Student: The target is the Topo IIA-type catalytic domain of rice meiotic recombination protein SPO11-1: EEAATLLHRIRGLVRWVVAEVAAGRSPTVALHRYQNYCSSASAAAASPCACSYDVPVGTDVLSLLHRGSHASRLNVLLRVLLVVQQLLQQNKHCSKRDIYYMYPSIFQEQAVVDRAINDICVLFKCSRHNLNVVPVAKGL

The starting binder is a nanobody: QLQLVESGGGLVQAGGSMRLSCAASGSIDYAAMGWHRQAPGKQRELVAAILAFTPLYDDSVKGRFTISRDNTKNTVYLQMNSLKVEDTAVYYCARLGSSLRDPEYWGQGTQVTVSS

In silico complex, binder last:
């Protein structure tokens, strides 16, 4: 099942990160960039995202303990990933805006959450819908 | 402490295929793992890496080589297709640190020879 597979992968990644940090290493992940990843600013958001991962246009390499900023991209990604884990465990759904309002002082702006969701989709090669992250329902 | 043992090398005709295996003595779940090669008279170079879930490839092998891992067997694989004489080298499995160029652990190497 897709949700159970994602939960397994998320739990494994988190366990790995903890183990690496405990050993004094910096966990490192790579994120391919794609021309048409899940950038659904579109109001047609009732449909599952049809993200394509066929041809990357570049790659970002992120390391957790490479410091320098108030929050690193990987640290934010991991925070959002734990929220997604809870959504999947509880079979609940929320929007990217809902996620932002859970921890606004940590995220500071909506674009940070939006990027993290896209990064997670790229990392697991899945859609936002697979993460139980749905668009805000307009006109309700 | 981590030991890496490569296998699967040998002689193959140009255009052929070969799969290398790297068995690790401990867990390599999601760790950055890589394959390097060293041709005669040349420096060791990274040809493929897998960082958590994401494979990366040197341009010289893109489309021909595929890196993968099986965490249940603590094994990393390199599937090599459409082999060229230029691919002749000793291939080394490595556990990569935060720098992709400075691995923390190396295997002993396995020879791959591509004949024309």
């Amino acid at each position: 099942e897709e949700a159970a597979t994602l939960l397994h992968r998320i739990r494994g990644l988190v366990r790995w990160v903890v183990a690496e940090v405990a050993a004094g290493r910096s966990p490192t992940v790579a994120l391919h960039r794609y021309q048409n990843y899940c950038s659904s600013a579109s109001a047609a958001a009732a449909s599952p995202c049809a993200c394509s991962y066929d041809v990357p246009v570049g790659t970002d390499v992120l390391s957790l303990l490479h410091r320098g900023s108030h929050a690193s991209r990987l640290n934010v990604l991991l925070r959002v990933l734990l929220v997604v884990q809870q959504l999947l465990q509880q079979n609940k759904h929320c929007s990217k805006r809902d996620i932002y309002y859970m921890y606004p002082s940590i995220f500071q702006e909506q674009a940070v959450v939006d990027r993290a969701i896209n990064d997670i989709c790229v990392l697991f090669k899945c859609s936002r819908h697979n993460l139980n992250v749905v668009p805000v329902a307009k006109g309700l | 402490q981590l030991q890496l043992v490569e296998s699967g090398g040998g002689l193959v005709q140009a255009g052929g295929s070969m799969r290398l295996s790297c068995a690790a003595s401990g867990s390599i779940d999601y760790a950055a793992m890589g394959w390097h090669r060293q041709a005669p008279g040349k420096q060791r170079e990274l040809v493929a890496a897998i960082l958590a879930f994401t494979p990366l490839y040197d341009d010289s092998v893109k489309g021909r080589f595929t890196i993968s891992r099986d965490n249940t067997k603590n094994t990393v694989y390199l599937q090599m297709n459409s082999l060229k004489v230029e691919d002749t080298a000793v291939y080394y499995c490595a556990r990569l640190g935060s720098s992709l160029r400075d691995p923390e652990y190396w295997g002993q190497g396995t020879q791959v020879t591509v004949s024309s």

Where do they meet?

Tutor: All structures and binding effects here are computed, not measured. Numbering runs sequentially along each chain, without an antibody scheme. The binder's Tyr30 and Phe53 lie against a largely hydrophobic helical patch that includes target Leu13, Trp16 and Phe124. Binder Leu51, Thr54, Pro55 and Leu56 meet a target strand around Ala30 and His32, while binder Arg95 forms a salt bridge with target Glu20.

Student: In CDR1, Tyr30 rests on target Gly12, Leu13 and Trp16. Does the Tyr30→Phe mutant bind more tightly or more loosely?

Tutor: More tightly, by prediction, so it becomes the parent sequence. Phe30 keeps those contacts and adds target Phe124. The pose shifts, and binder Thr54 loses its hydrogen bond to target Ala30. Removing the hydroxyl may let the ring settle better in this pose.

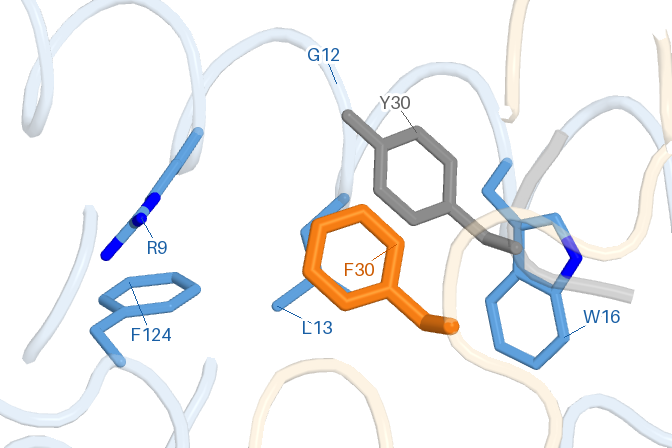
Tyr30→Phe, with the old side chain gray, the new one orange, and target residues including Leu13, Trp16 and Phe124 blue. In every panel, a dashed line is a polar contact in that particular model; the text counts only contacts that most of the models share.

Student: If Phe30→Met, replacing that ring on the helical patch, were the only difference, would binding stay the same?

Tutor: No, predicted binding would fall sharply. No reliable pose emerges. A flexible chain probably cannot replace the ring's broad surface against target Trp16.

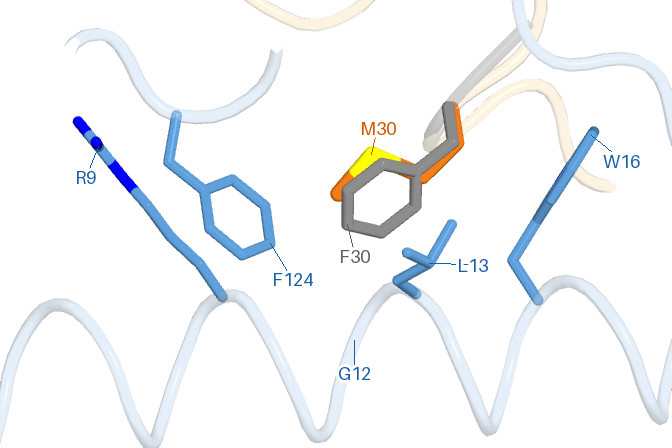
Phe30→Met beside target Gly12, Leu13, Trp16 and Phe124.

Student: Ser98 in CDR3 only grazes target Val61. Should I expect Ser98→Tyr to leave binding intact or change it?

Tutor: Expect it to stay intact, so Ser98 remains. Tyrosine lies against target Val61, Ser63 and His66, hydrogen bonding to the last two. Those bonds may merely repay the cost of displacing water.

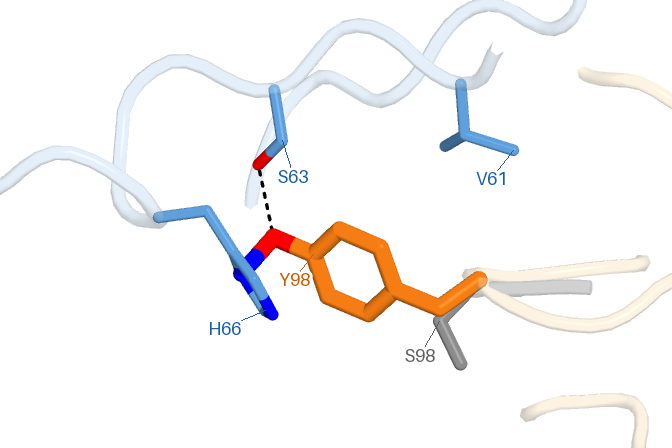
Ser98→Tyr with target Val61, Ser63 and His66.

Student: Leu51 in CDR2 touches target Ala30 and His32. Where does Leu51→Tyr land relative to the parent sequence?

Tutor: Below it in predicted binding. Tyrosine keeps both contacts and reaches target Thr59, but binder Phe53 loses target Lys125, and binder Leu56 loses target His32. The larger ring may push its neighbours out of place.

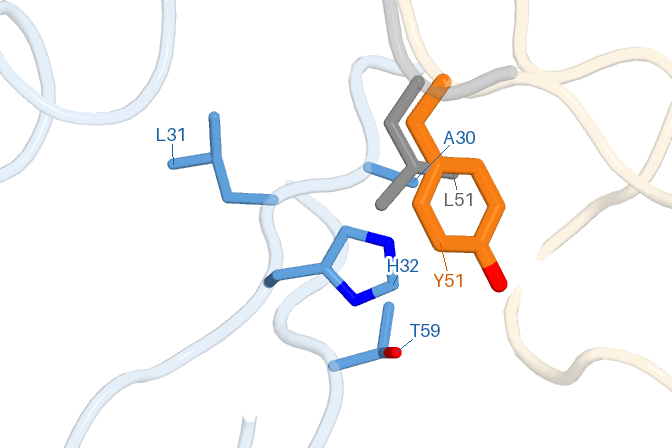
Leu51→Tyr near target Ala30, His32 and Thr59.

Student: Ser27 in CDR1 skims target Trp16, Glu20 and Arg25. Judge Ser27→Trp: does binding drop?

Tutor: No, computed binding holds steady, and the mutation is not kept. The indole meets target Arg15, Trp16 and Ala19, and binder Asp29 gains a salt bridge to that arginine. Losses elsewhere, including binder Thr54's contact with target His32, may offset this.

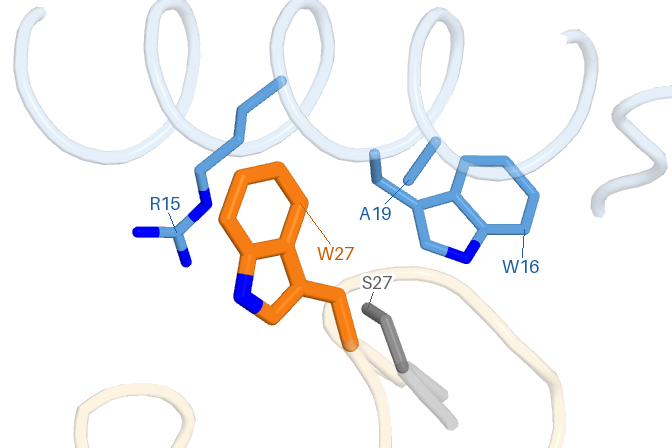
Ser27→Trp with target Arg15, Trp16 and Ala19.

Student: Ala31 in CDR1 hardly contacts target Trp16 and Thr28. After Ala31→Val, does the nanobody bind more or less avidly?

Tutor: Far less avidly, the prediction suggests, and its placement becomes uncertain. There may be no room for a branched side chain here.

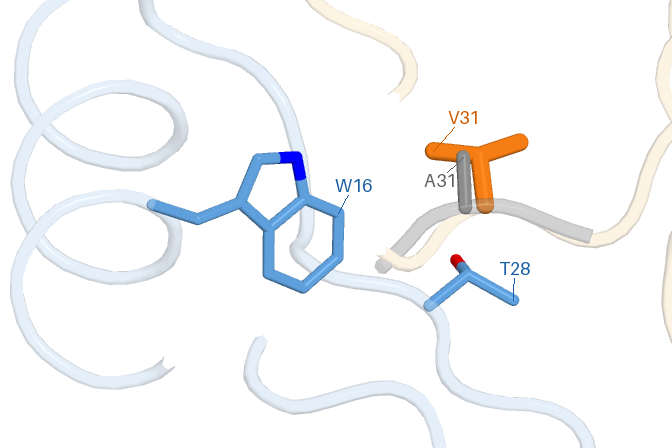
Ala31→Val beside target Trp16 and Thr28.

Student: Ser99 in CDR3 has no lasting target contact. Is binding tighter or looser with Ser99→Asn?

Tutor: Neither; modelled binding is about the same, and serine stays. Asparagine finds no steady partner either, probably leaving one polar group in place of another in solvent.

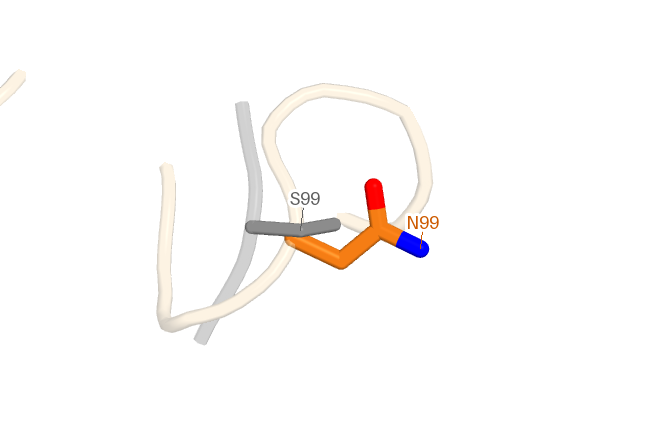
Ser99→Asn, with no target residue close enough to draw.

Student: Ala32 in CDR1 just brushes target Ala30. With Ala32→Trp alone, would binding remain the same?

Tutor: No, it is predicted to decrease greatly. The binder has no dependable pose, perhaps because the indole cannot fit so close to the target strand.

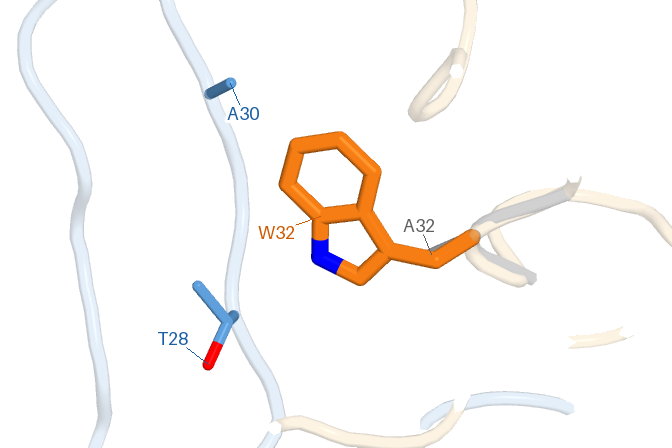
Ala32→Trp near target Thr28 and Ala30, with the old binder overlaid on the new pose.

Student: Binder Leu51 still sits against target Ala30 and His32. Should Leu51→Val leave binding intact or change it?

Tutor: Change it for the better, by prediction, and Val51 joins Phe30 in the parent sequence. The pose shifts, placing valine against target Thr28, Val29 and Ala30. Binder Thr54 regains its hydrogen bond to the target backbone, and binder Phe53 returns to target Leu13, although Phe30 leaves target Phe124. The shorter side chain probably lets CDR2 sit more snugly against the strand.

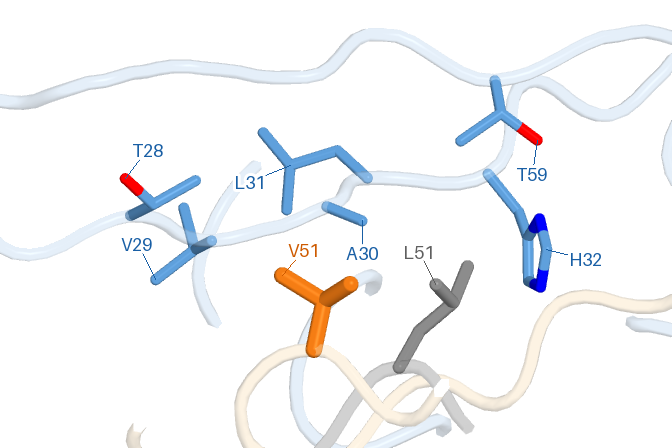
Leu51→Val with target Thr28, Val29, Ala30 and His32.

Student: Besides that bond, Thr54 in CDR2 presses against target Ala30 and His32. Where does Thr54→Phe land?

Tutor: Far below the parent sequence in computed binding, with no trustworthy pose. Phenylalanine removes the hydroxyl and adds bulk, and either could disrupt the fit along the strand.

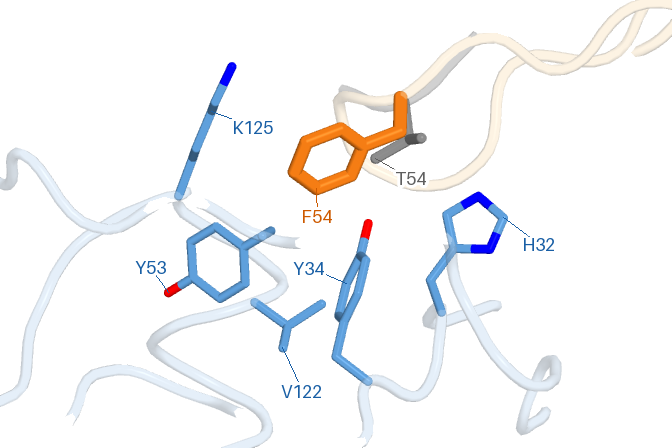
Thr54→Phe near target His32, Tyr34 and Lys125, with the old binder overlaid on the new pose.

Student: Judge Thr54→Leu, at the same strand contact: does binding drop?

Tutor: Yes, predicted binding drops steeply, again without a settled pose. Leucine is smaller than phenylalanine but also lacks a hydroxyl. That suggests the hydrogen bond matters, though both are larger than threonine, so size remains a possible cause.

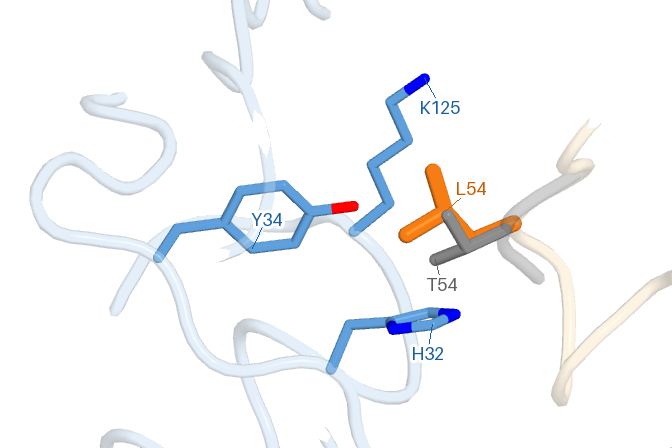
Thr54→Leu near target His32, Tyr34 and Lys125, with the old binder overlaid on the new pose.

Student: Binder Val51 lies along target Thr28, Val29 and Ala30. After Val51→Trp, is binding more or less avid?

Tutor: Much less avid, as modelled. No convincing pose forms, consistent with a large ring holding CDR2 away from the strand.

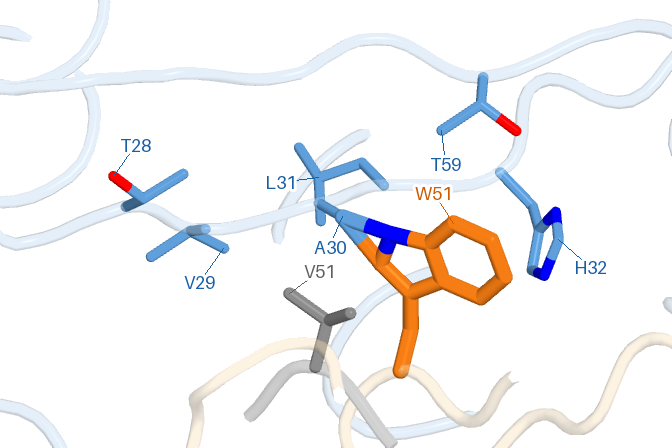
Val51→Trp beside target Thr28, Val29, Ala30 and His32.

Student: Val51→Gly removes that side chain from the strand altogether. Does this mutant bind more tightly or more loosely?

Tutor: Neither; it is predicted to bind about as well, so valine stays. Glycine scarcely reaches target Ala30. The pose shifts, and binder Thr54 trades its bond to that residue for a backbone hydrogen bond to target His32. Avoiding bulk at position 51 may matter more than valine's own contacts.

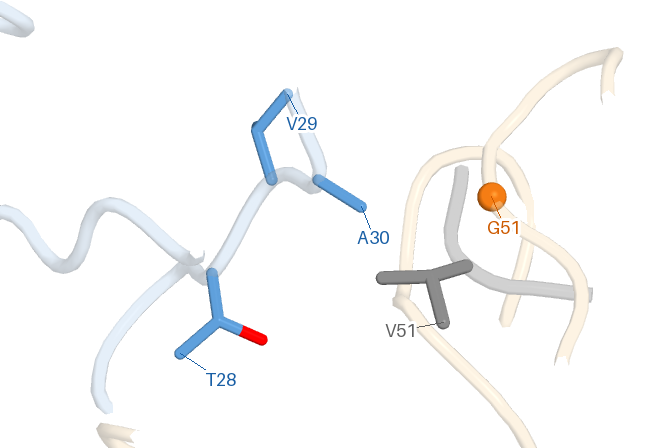
Val51→Gly with target Thr28, Val29 and Ala30.

Student: Ala52 in CDR2 lightly touches target Thr28 and Val29. If Ala52→Leu were the only change, would binding hold?

Tutor: No, computed binding would decrease severely, leaving the pose unresolved. As with the CDR1 alanines, light contact may conceal a tight space.

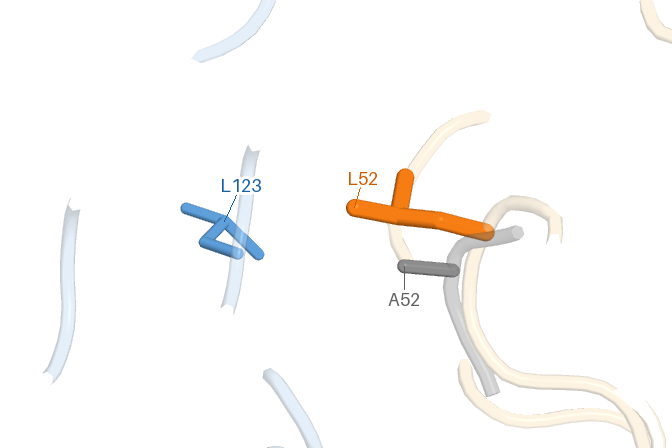
Ala52→Leu near target Leu123, with the old binder overlaid on the new pose.

Student: Back at binder Val51, on target Thr28 through Ala30, should I expect Val51→Asn to preserve binding or change it?

Tutor: Expect a change for the worse. In a shifted pose, asparagine hydrogen bonds to the backbone of target Ala30, while binder Thr54 loses its own bond there. Glycine tolerates that loss, so the extra cost may come from partly burying a polar amide.

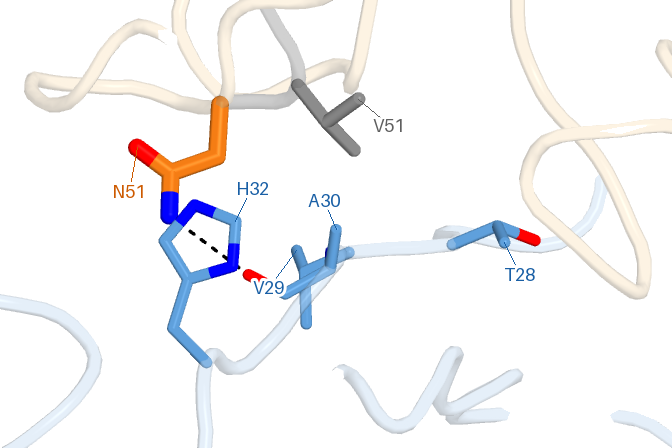
Val51→Asn beside target Thr28, Val29, Ala30 and His32.

Student: Binder Phe30 now touches target Gly12, Leu13 and Trp16. Where does the reversal, Phe30→Tyr, land?

Tutor: Slightly above the parent sequence in predicted binding, and it is carried forward. The contacts are unchanged and do not explain the gain. Since phenylalanine is favored alongside Leu51, the preference may depend on the pose that position 51 allows.

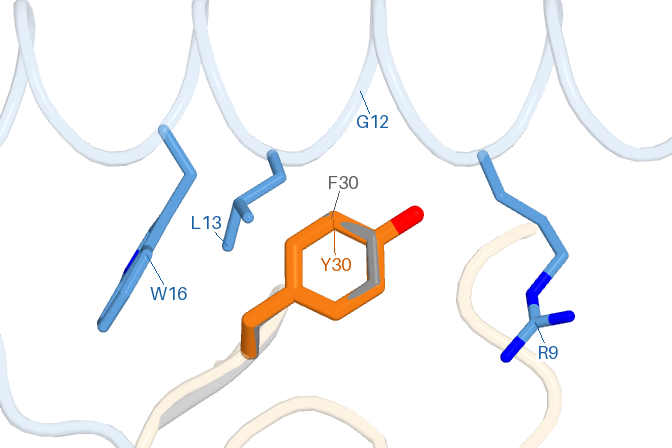
Phe30→Tyr with target Arg9, Gly12, Leu13 and Trp16.

Student: Judge Tyr30→Met, against those same three target residues: does binding drop?

Tutor: Yes, modelled binding drops a long way. Methionine retains target Leu13 and Trp16 but misses Gly12, and binder Asp29 loses contact with target Trp16. Glycine leaves a shallow hollow on a helix, which a flat ring probably covers better.

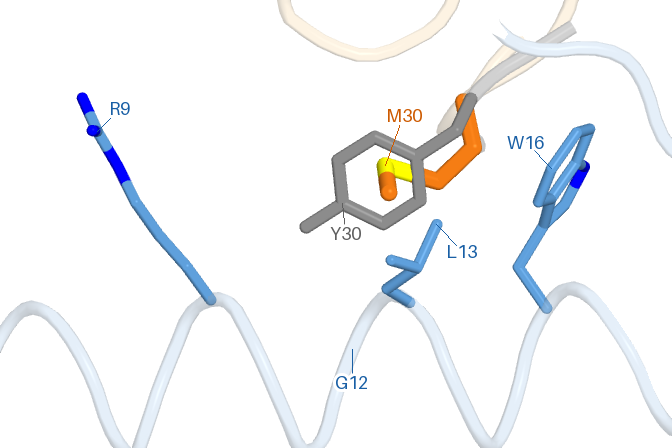
Tyr30→Met near target Arg9, Gly12, Leu13 and Trp16.

Student: Phe53 in CDR2 contacts target Arg9, Leu13, Leu123 and Phe124. After Phe53→Val, is binding more or less avid?

Tutor: Apparently neither; predicted binding looks unchanged, and Phe53 stays. Valine keeps only target Leu123, while binder Ala52 gains target Val29. This ring may contribute less than its many contacts suggest.

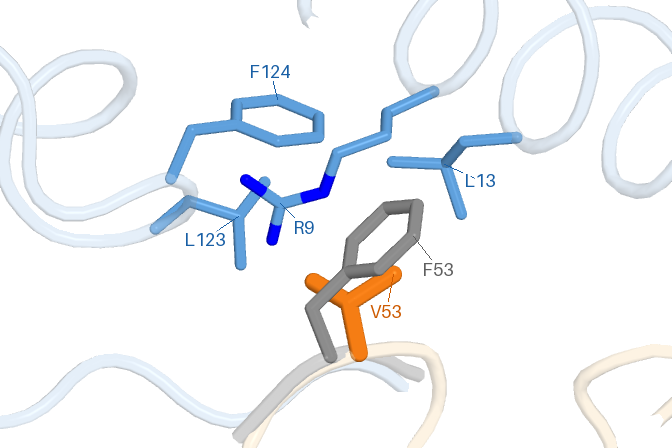
Phe53→Val with target Arg9, Leu13, Leu123 and Phe124.

Student: Binder Ser98 now grazes target Thr28, Val61, Ser63 and His66. In this parent sequence, does Ser98→Tyr tighten or loosen binding?

Tutor: Neither, by prediction, so serine remains. Tyrosine rests against target Ser63 and His66 without the earlier hydrogen bonds. This edge of the site seems to offer little reward for a ring.

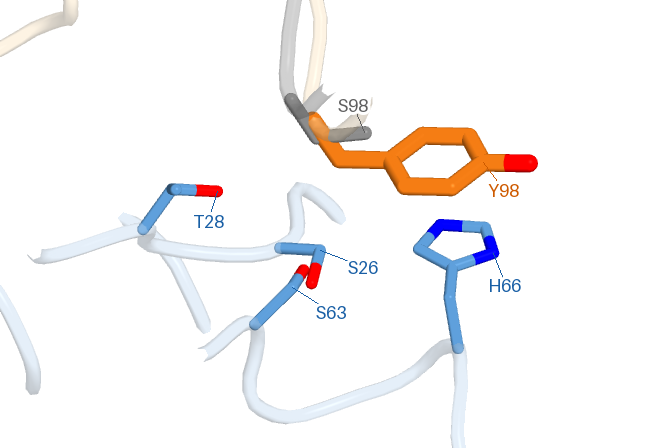
Ser98→Tyr beside target Ser26, Thr28, Ser63 and His66.

Student: Which design comes out best overall?

Tutor: The one with this sequence: QLQLVESGGGLVQAGGSMRLSCAASGSIDYAAMGWHRQAPGKQRELVAAIVAFTPLYDDSVKGRFTISRDNTKNTVYLQMNSLKVEDTAVYYCARLGSSLRDPEYWGQGTQVTVSS

With position 30 back to tyrosine, it differs from the start only by Leu51→Val. Its predicted binding is far better than the starting design's, with moderate confidence in the modelled interface.

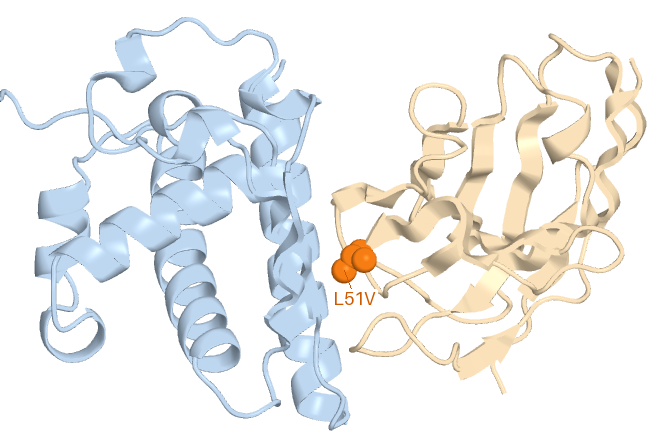
The whole final complex, with the target pale blue, the binder pale orange and the Leu51→Val side chain as orange spheres.

Student: What does this target want from a binder?

Tutor: The predictions favor an aromatic ring at binder position 30, covering target Gly12, Leu13 and Trp16, and threonine at 54, hydrogen bonding to the backbone of target Ala30. At binder position 51 they favor something small and nonpolar: valine, with glycine about as good. Position 53 accepts phenylalanine or valine. The salt bridge from binder Arg95 to target Glu20 is present in the final design, though no mutant tests it.

On the binder, the predictions argue against methionine at 30, large rings or asparagine at 51, bulky hydrophobic residues at 54, and enlarging the alanines at 31, 32 and 52. Extra aromatic contacts from 27 or 98 bring no clear gain. They favor a ring on the target's helix and compact side chains along its strand.